A glycine lies exposed on one helix of this target, leaving a hollow where a side chain would usually stand. The target is a Pedobacter protein containing a histidine kinase dimerisation/phosphoacceptor domain, and the binder is a nanobody, numbered sequentially rather than by an antibody scheme. Every structure and outcome here is a model prediction, so experiments could tell a different story.

Target: MDRIEDRLLSMISHQVRRYLGNIKGIFIVIDASEPEEAAFAEMKGVLRESIECLEESIRRMEKELKDKIGAKN

Starting nanobody: QVQLVESGGGLVQAGGSLRLSCAASESILNKNFIGWFRQAPGPEREFVATILILFDYTYYRNSVKGRFTISRDNAKNTVYLQMNNMKPEDTAVYYCAALLMIKGPGEPPTQYWGQGTQVTVSS

A model of the two together, with the target as the first chain:
């Protein structure tokens, strides 16, 4: 129980928050750029990659939890 | 909390160079967004340059591309802005900014801004 909670907290801190931070940072740049649509066009790739990495991090956390529940059964 | 301290500003002649430094009080440069913004006389800060550290991706305002370079030194917990071929329109207060996502429930995400450093480019 404590070991799974520690693992999930680590994944949140080191993976989820970093990718979410990138996404929010990209929008801070876009909001402060003129024209905004040009900044979005240039950063779209790294924005997409950040979102995909975030999705993968969430899937990994779900698998960790599911595996722990399955081991109890 | 996190403190960002800019240095390296001053007076420079057009065509000259300056290097700005942004020292962070914590090891945040390998985790999140950090960037440079500037404010000339007028209402709005404008974006200058950013580094997305996780992807080692840099992005620049068009008017500074080829003249300015953002870089980092993780050992010194510092981000730099090398400004070459400077022009009078680069005159502004330059701010370093970082975004730190909250570590726990109930805390909002926090933007951290330095105090600013004046850069003046004379004709």
């Amino acid at each position: 129980m404590d070991r799974i909670e520690d693992r999930l907290l680590s994944m949140i801190s080191h993976q989820v928050r970093r990718y979410l931070g990138n996404i929010k940072g990209i929008f801070i740049v876009i909001d402060a750029s003129e024209p905004e649509e040009a900044a979005f066009a240039e950063m779209k790739g790294v924005l997409r990659e950040s979102i995909e990495c975030l999705e993968e991090s969430i899937r990994r956390m779900e698998k960790e939890l599911k595996d722990k529940i399955g081991a109890k059964n | 909390q996190v403190q960002l301290v800019e240095s390296g500003g001053g007076l420079v002649q057009a065509g000259g160079s300056l290097r700005l430094s942004c020292a962070a009080s914590e090891s945040i440069l390998n985790k999140n967004f950090i960037g440079w913004f500037r404010q000339a006389p007028g209402p709005e800060r404008e974006f200058v340059a950013t580094i997305l550290i996780l992807f080692d991706y840099t992005y620049y305002r068009n008017s500074v591309k080829g003249r300015f370079t953002i870089s980092r030194d993780n050992a010194k917990n510092t981000v730099y802005l090398q400004m070459n071929n400077m022009k009078p329109e680069d005159t502004a207060v330059y701010y370093c900014a970082a975004l730190l996502m909250i570590k726990g429930p109930g805390e909002p995400p926090t933007q951290y801004w330095g105090q600013g450093t004046q850069v003046t480019v004379s004709s």

That glycine is target G25. All substitutions are in the binder, and each mutant is compared with the parent sequence, the best design so far.

## Mutant 1: positions 32, 57 and 59

Problem: N32 grazes target R17, G21 and N22, Y57 rests on target V46, and Y59 covers target V29, A39, E42 and M43. Do N32Y, Y57F and Y59L raise affinity?

Solution: No, predicted affinity falls. F57 adds target M43 and Y32 only brushes N22, while L59 loses V29 and A39. Leucine's shorter reach may contribute, though the substitutions cannot be separated.

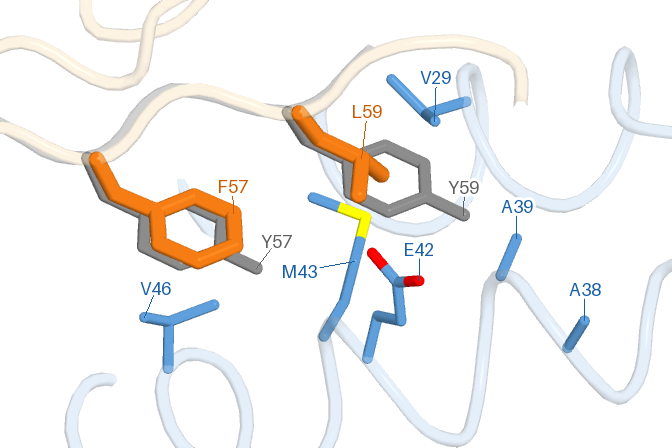
Y59L and Y57F near target V29, M43 and V46, with old side chains gray, new ones orange and target residues blue. Throughout, dashed lines are the polar contacts of just the one model drawn; a bond that most other predictions lack is treated as absent in the text.

## Mutant 2: positions 59, 99 and 102

Problem: Y59 covers the patch around target M43, L99 meets target G21, K24 and I28, and I102 grazes target R17. Would a Y59N, L99V, I102F mutant be preferred?

Solution: No, the parent is predicted to bind better. The mutant finds no reliable placement, so its contacts are unknown. A small polar asparagine on a largely nonpolar patch is one suspect.

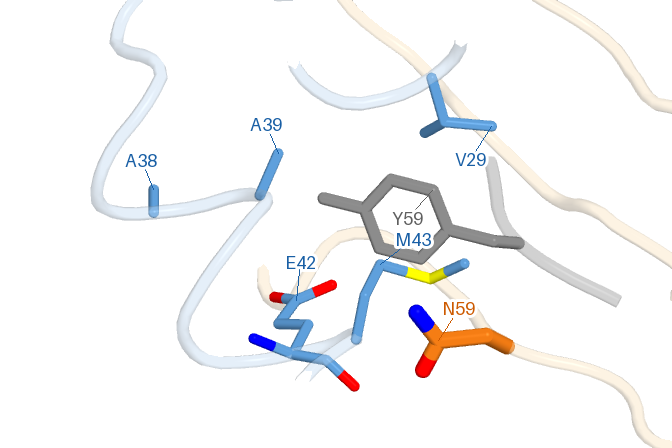
Y59N near target V29, A39, E42 and M43.

## Mutant 3: positions 31, 99 and 101

Problem: K31 grazes target R18, L99 meets target G21, K24 and I28, and M101 spans target R17, L20, G21 and K24. Do K31W, L99T and M101W compromise binding?

Solution: No, predicted binding is about the same. W31 makes no lasting contact, T99 only brushes target I28, and W101 moves to S13, H14 and R18. New hydrogen bonds from binder N32 may offset the lost packing.

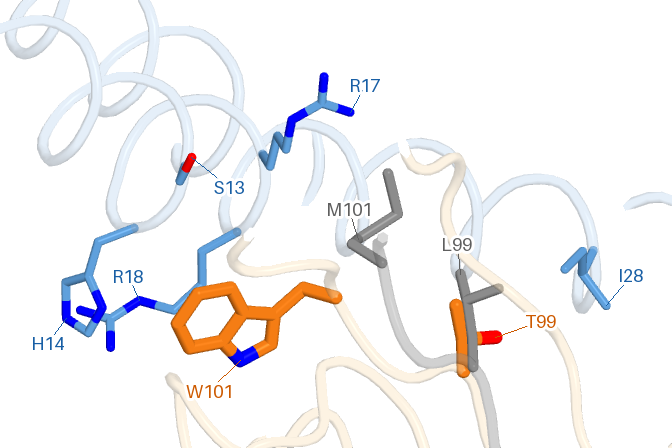
M101W and L99T near target H14, R18 and I28, with the old binder laid onto the new pose.

## Mutant 4: positions 54, 55 and 99

Problem: L54 touches target R18, Y19 and N22, F55 spans target Y19, N22, V46, E49 and S50, and L99 meets target G21, K24 and I28. How do L54M, F55P and L99F change engagement?

Solution: Modelled engagement is essentially unchanged. M54 keeps target R18 and Y19 and forms a backbone hydrogen bond to N22, but P55 retains only E49, and F99 only I28. The contacts do not explain why so much loss is tolerated.

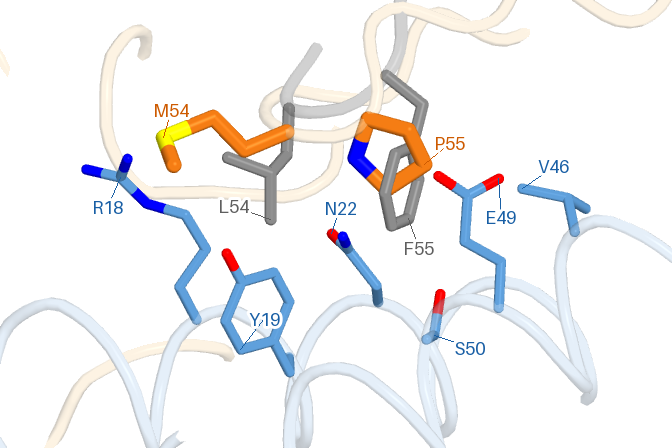
F55P and L54M near target Y19, N22 and E49.

## Mutant 5: positions 59 and 102

Problem: Y59 covers target V29, A39, E42 and M43, and I102 grazes target R17. Do Y59F and I102L make a weaker binder?

Solution: No, predicted binding holds level, and the starting design remains the parent. F59 keeps all of tyrosine's partners, suggesting that the hydroxyl is dispensable. L102 gains a backbone hydrogen bond to target R17, while binder F47 loses its bond to target A32.

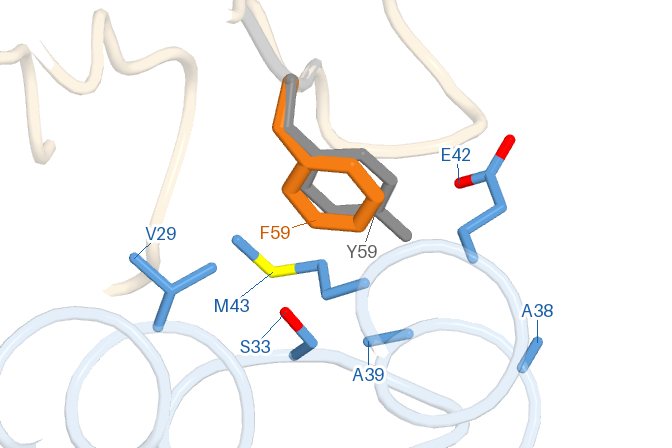
Y59F near target V29, A39, E42 and M43.

## Mutant 6: positions 33, 50 and 102

Problem: F33 lies on target G25 and V29, T50 touches target V29, and I102 grazes target R17. Do F33H, T50P and I102D bring a gain in affinity?

Solution: No, they reduce predicted affinity, and no convincing complex emerges. Histidine brings polarity to a nonpolar surface, and proline can disrupt a beta strand, but either explanation is a guess.

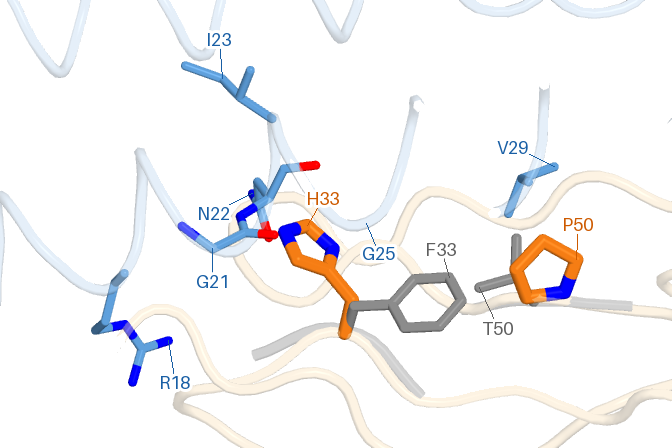
F33H and T50P near target G25 and V29, with the mutant laid onto the earlier design's pose.

## Mutant 7: positions 59 and 104

Problem: Y59 covers target V29, A39, E42 and M43, and G104 grazes target R17. Would a Y59M, G104Y mutant be preferred?

Solution: No, neither is predicted to bind better. M59 keeps all but target V29, and Y104 merely brushes S13. A long, flexible nonpolar side chain seems a passable substitute for the ring.

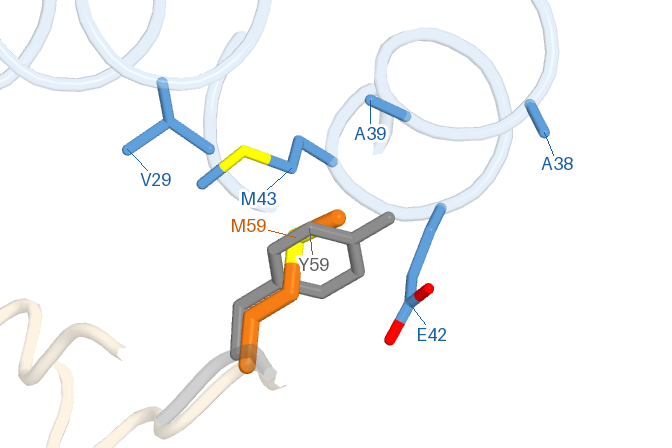
Y59M near target V29, A39, E42 and M43.

## Mutant 8: positions 29, 32 and 33

Problem: In CDR1, L29 has no stable contact, N32 grazes target R17, G21 and N22, and F33 lies on target G25 and V29. Do L29D, N32I and F33L compromise binding?

Solution: They don't; predicted binding strengthens, and this becomes the parent sequence. D29 forms a backbone hydrogen bond to target R18, I32 settles on G21, and L33 keeps only G25. Nonpolar isoleucine plausibly suits the bare glycine surface, although the credit belongs to the set.

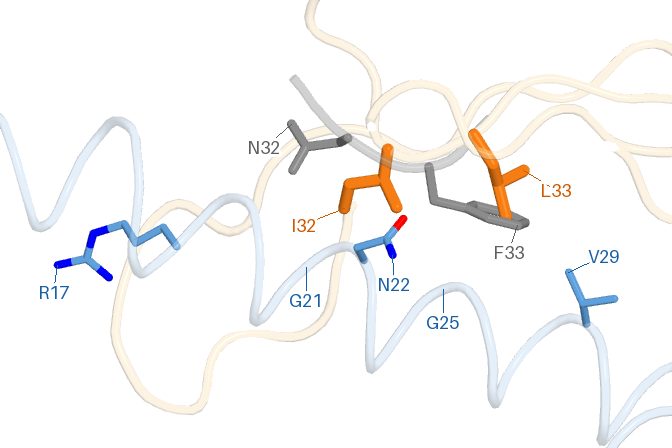
F33L and N32I near target G21, G25 and V29.

## Mutant 9: positions 55 and 103

Problem: F55 now spans target Y19, N22, V46, E49, S50 and C53, while K103 grazes target R17. How do F55S and K103E change engagement?

Solution: They weaken modelled engagement. S55 only brushes target V46, and E103 stays marginal at R17. Losing the ring's broad contact is a likely cost, although proline was tolerated here alongside other changes.

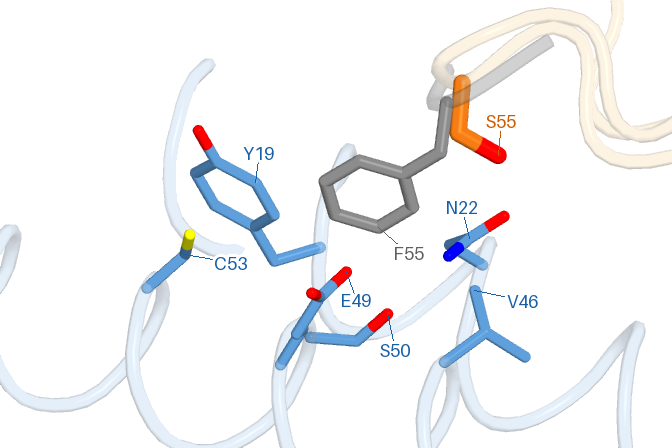
F55S near target Y19, V46, E49 and C53.

## Mutant 10: positions 52 and 103

Problem: L52 touches only target I26, and K103 grazes target R17. Do L52F and K103E make a weaker binder?

Solution: No, a stronger one in the prediction, and both are carried forward. F52 reaches target G25, I26, V29 and M43, apparently filling nonpolar space between the helices. E103 still only skims R17 and also appeared in the weaker mutant 9, so the ring is the likelier cause.

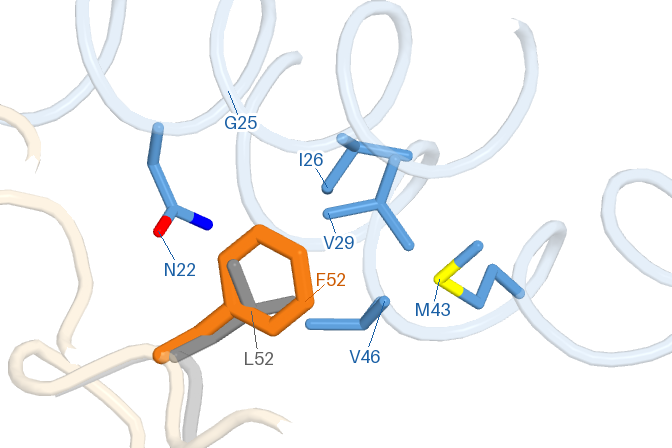
L52F near target G25, I26, V29 and M43.

## Mutant 11: positions 29 and 52

Problem: D29 now only grazes target R18, while F52 touches target G25, I26, V29 and M43. Do D29L and F52I raise affinity?

Solution: No, predicted affinity drops. L29 remains marginal, and I52 retains only target I26. Isoleucine, like leucine, seems too small for this space.

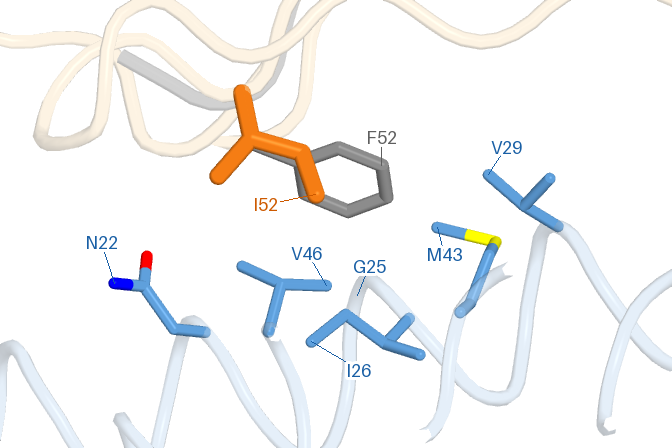
F52I near target G25, I26, V29 and M43.

## Mutant 12: positions 54 and 55

Problem: L54 rests on target R18 and Y19, and F55 stretches from target Y19 to C53 on the neighboring helix. Would an L54F, F55H mutant be preferred?

Solution: No, the prediction favors the parent. H55 hydrogen-bonds to target S50 but loses Y19 and C53, and F54 also loses Y19. The new bond apparently cannot repay the lost packing.

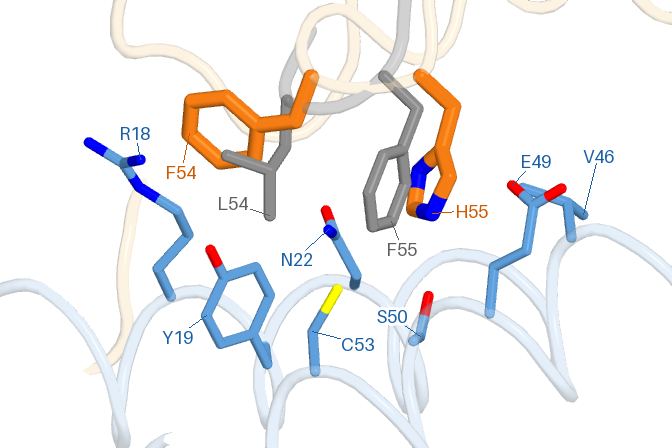
F55H and L54F near target R18, Y19, S50 and C53.

## Mutant 13: positions 104 and 106

Problem: In CDR3, G104 grazes target R17 and G106 has no stable contact. Do G104N and G106Y compromise binding?

Solution: No, predicted binding is intact, though no better, so the parent stays. N104 only skims target R17, and Y106 finds no lasting partner. Added bulk probably achieves little this far out.

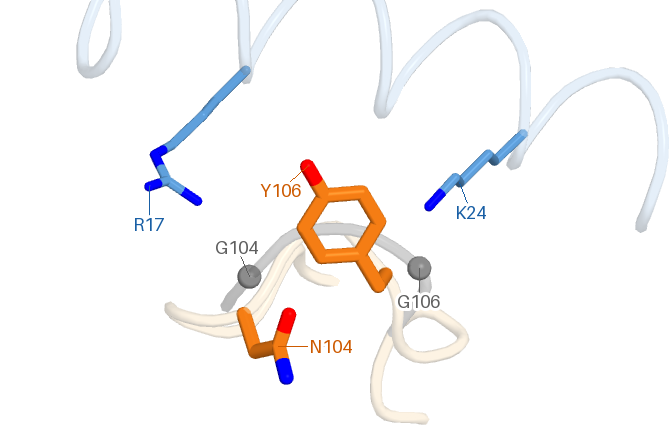
G104N and G106Y with target R17 and K24.

## Mutant 14: positions 53 and 103

Problem: I53 has no stable contact, and E103 grazes target R17. How do I53Q and E103D change engagement?

Solution: They weaken predicted engagement. Both new residues hardly reach the target, but binder L54 loses target R18, and binder F55 loses target Y19 and S50. Perhaps I53 supports the CDR2 loop that presents them.

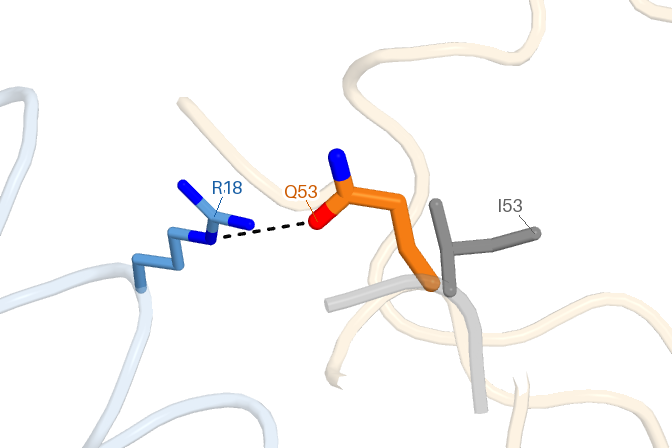
I53Q near target R18.

## Mutant 15: positions 33 and 59

Problem: L33 touches target G25, and Y59 covers target V29, A39, E42 and M43. Do L33F and Y59F make a weaker binder?

Solution: No, predicted binding improves, giving a new parent sequence. F33 spreads over target G25, I28 and V29, F59 keeps tyrosine's partners, and binder F47 regains its backbone hydrogen bond to target A32. Y59F was part of the neutral mutant 5, which hints that the restored ring at 33 matters more.

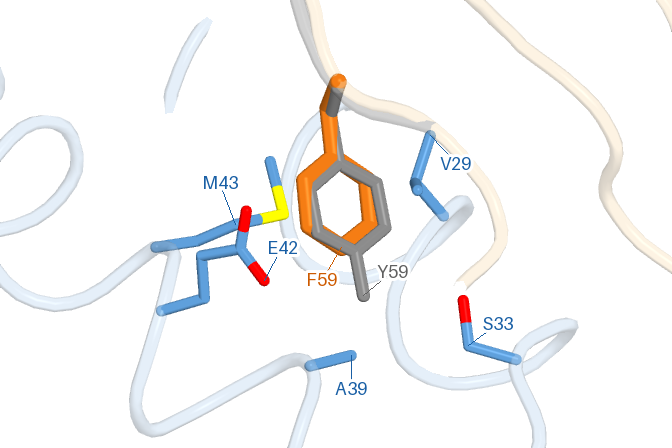
Y59F near target V29, A39, E42 and M43.

## Mutant 16: positions 33, 59 and 104

Problem: F33 lies on target G25, I28 and V29, F59 covers the patch around target M43, and G104 makes a backbone hydrogen bond to target R17. Do F33M, F59Y and G104D raise affinity?

Solution: No, they lower predicted affinity. Y59 keeps the same partners, but M33 loses target I28, and the backbone bonds from binder 104 and E107 to target R17 disappear, as does that from binder F47 to target A32. Losing either the ring or glycine's flexibility could be responsible.

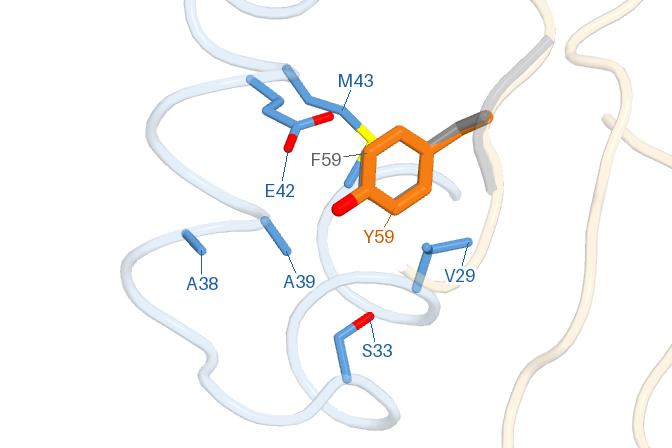
F59Y near target V29, A39, E42 and M43.

## What this target wants

The best design is mutant 15, predicted to bind far better than the start and with a confidently modelled interface. It carries L29D, N32I, L52F, Y59F and K103E.

Final nanobody: QVQLVESGGGLVQAGGSLRLSCAASESIDNKIFIGWFRQAPGPEREFVATIFILFDYTFYRNSVKGRFTISRDNAKNTVYLQMNNMKPEDTAVYYCAALLMIEGPGEPPTQYWGQGTQVTVSS

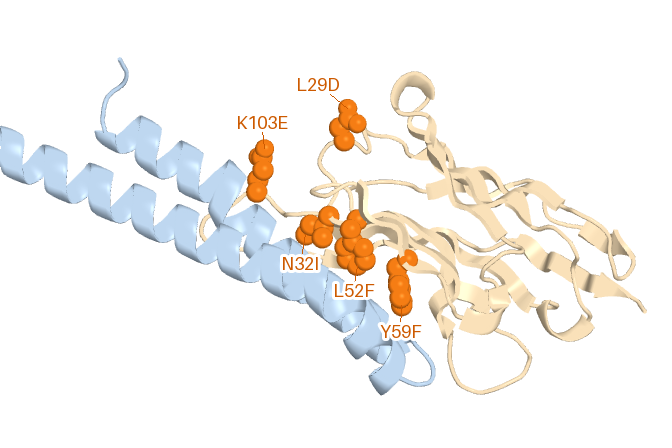
The whole final complex, with the target pale blue, the binder pale orange and side chains that differ from the start as orange spheres.

The predictions favor nonpolar cover for the target's exposed glycines: binder I32 on target G21, and phenylalanines at binder 33 and 52 over target G25 and V29. They also favor binder L54 against target R18 and Y19, F55 bridging the helices, and a large nonpolar side chain at 59, preferably a ring, against target M43.

Around this core, the modelled framework holds target A32 through binder F37 and F47, and binder K65 forms a salt bridge with target E42. CDR3 engages target R17 largely through backbone hydrogen bonds, and bulkier side chains there bring no predicted gain.

Since every mutant combines substitutions, the cautions are inferences. The predictions argue against smaller side chains at binder 52, against small or polar replacements such as histidine at 33, serine or histidine at 55 and asparagine at 59, and against assuming that a residue without target contacts, such as I53, is free to change.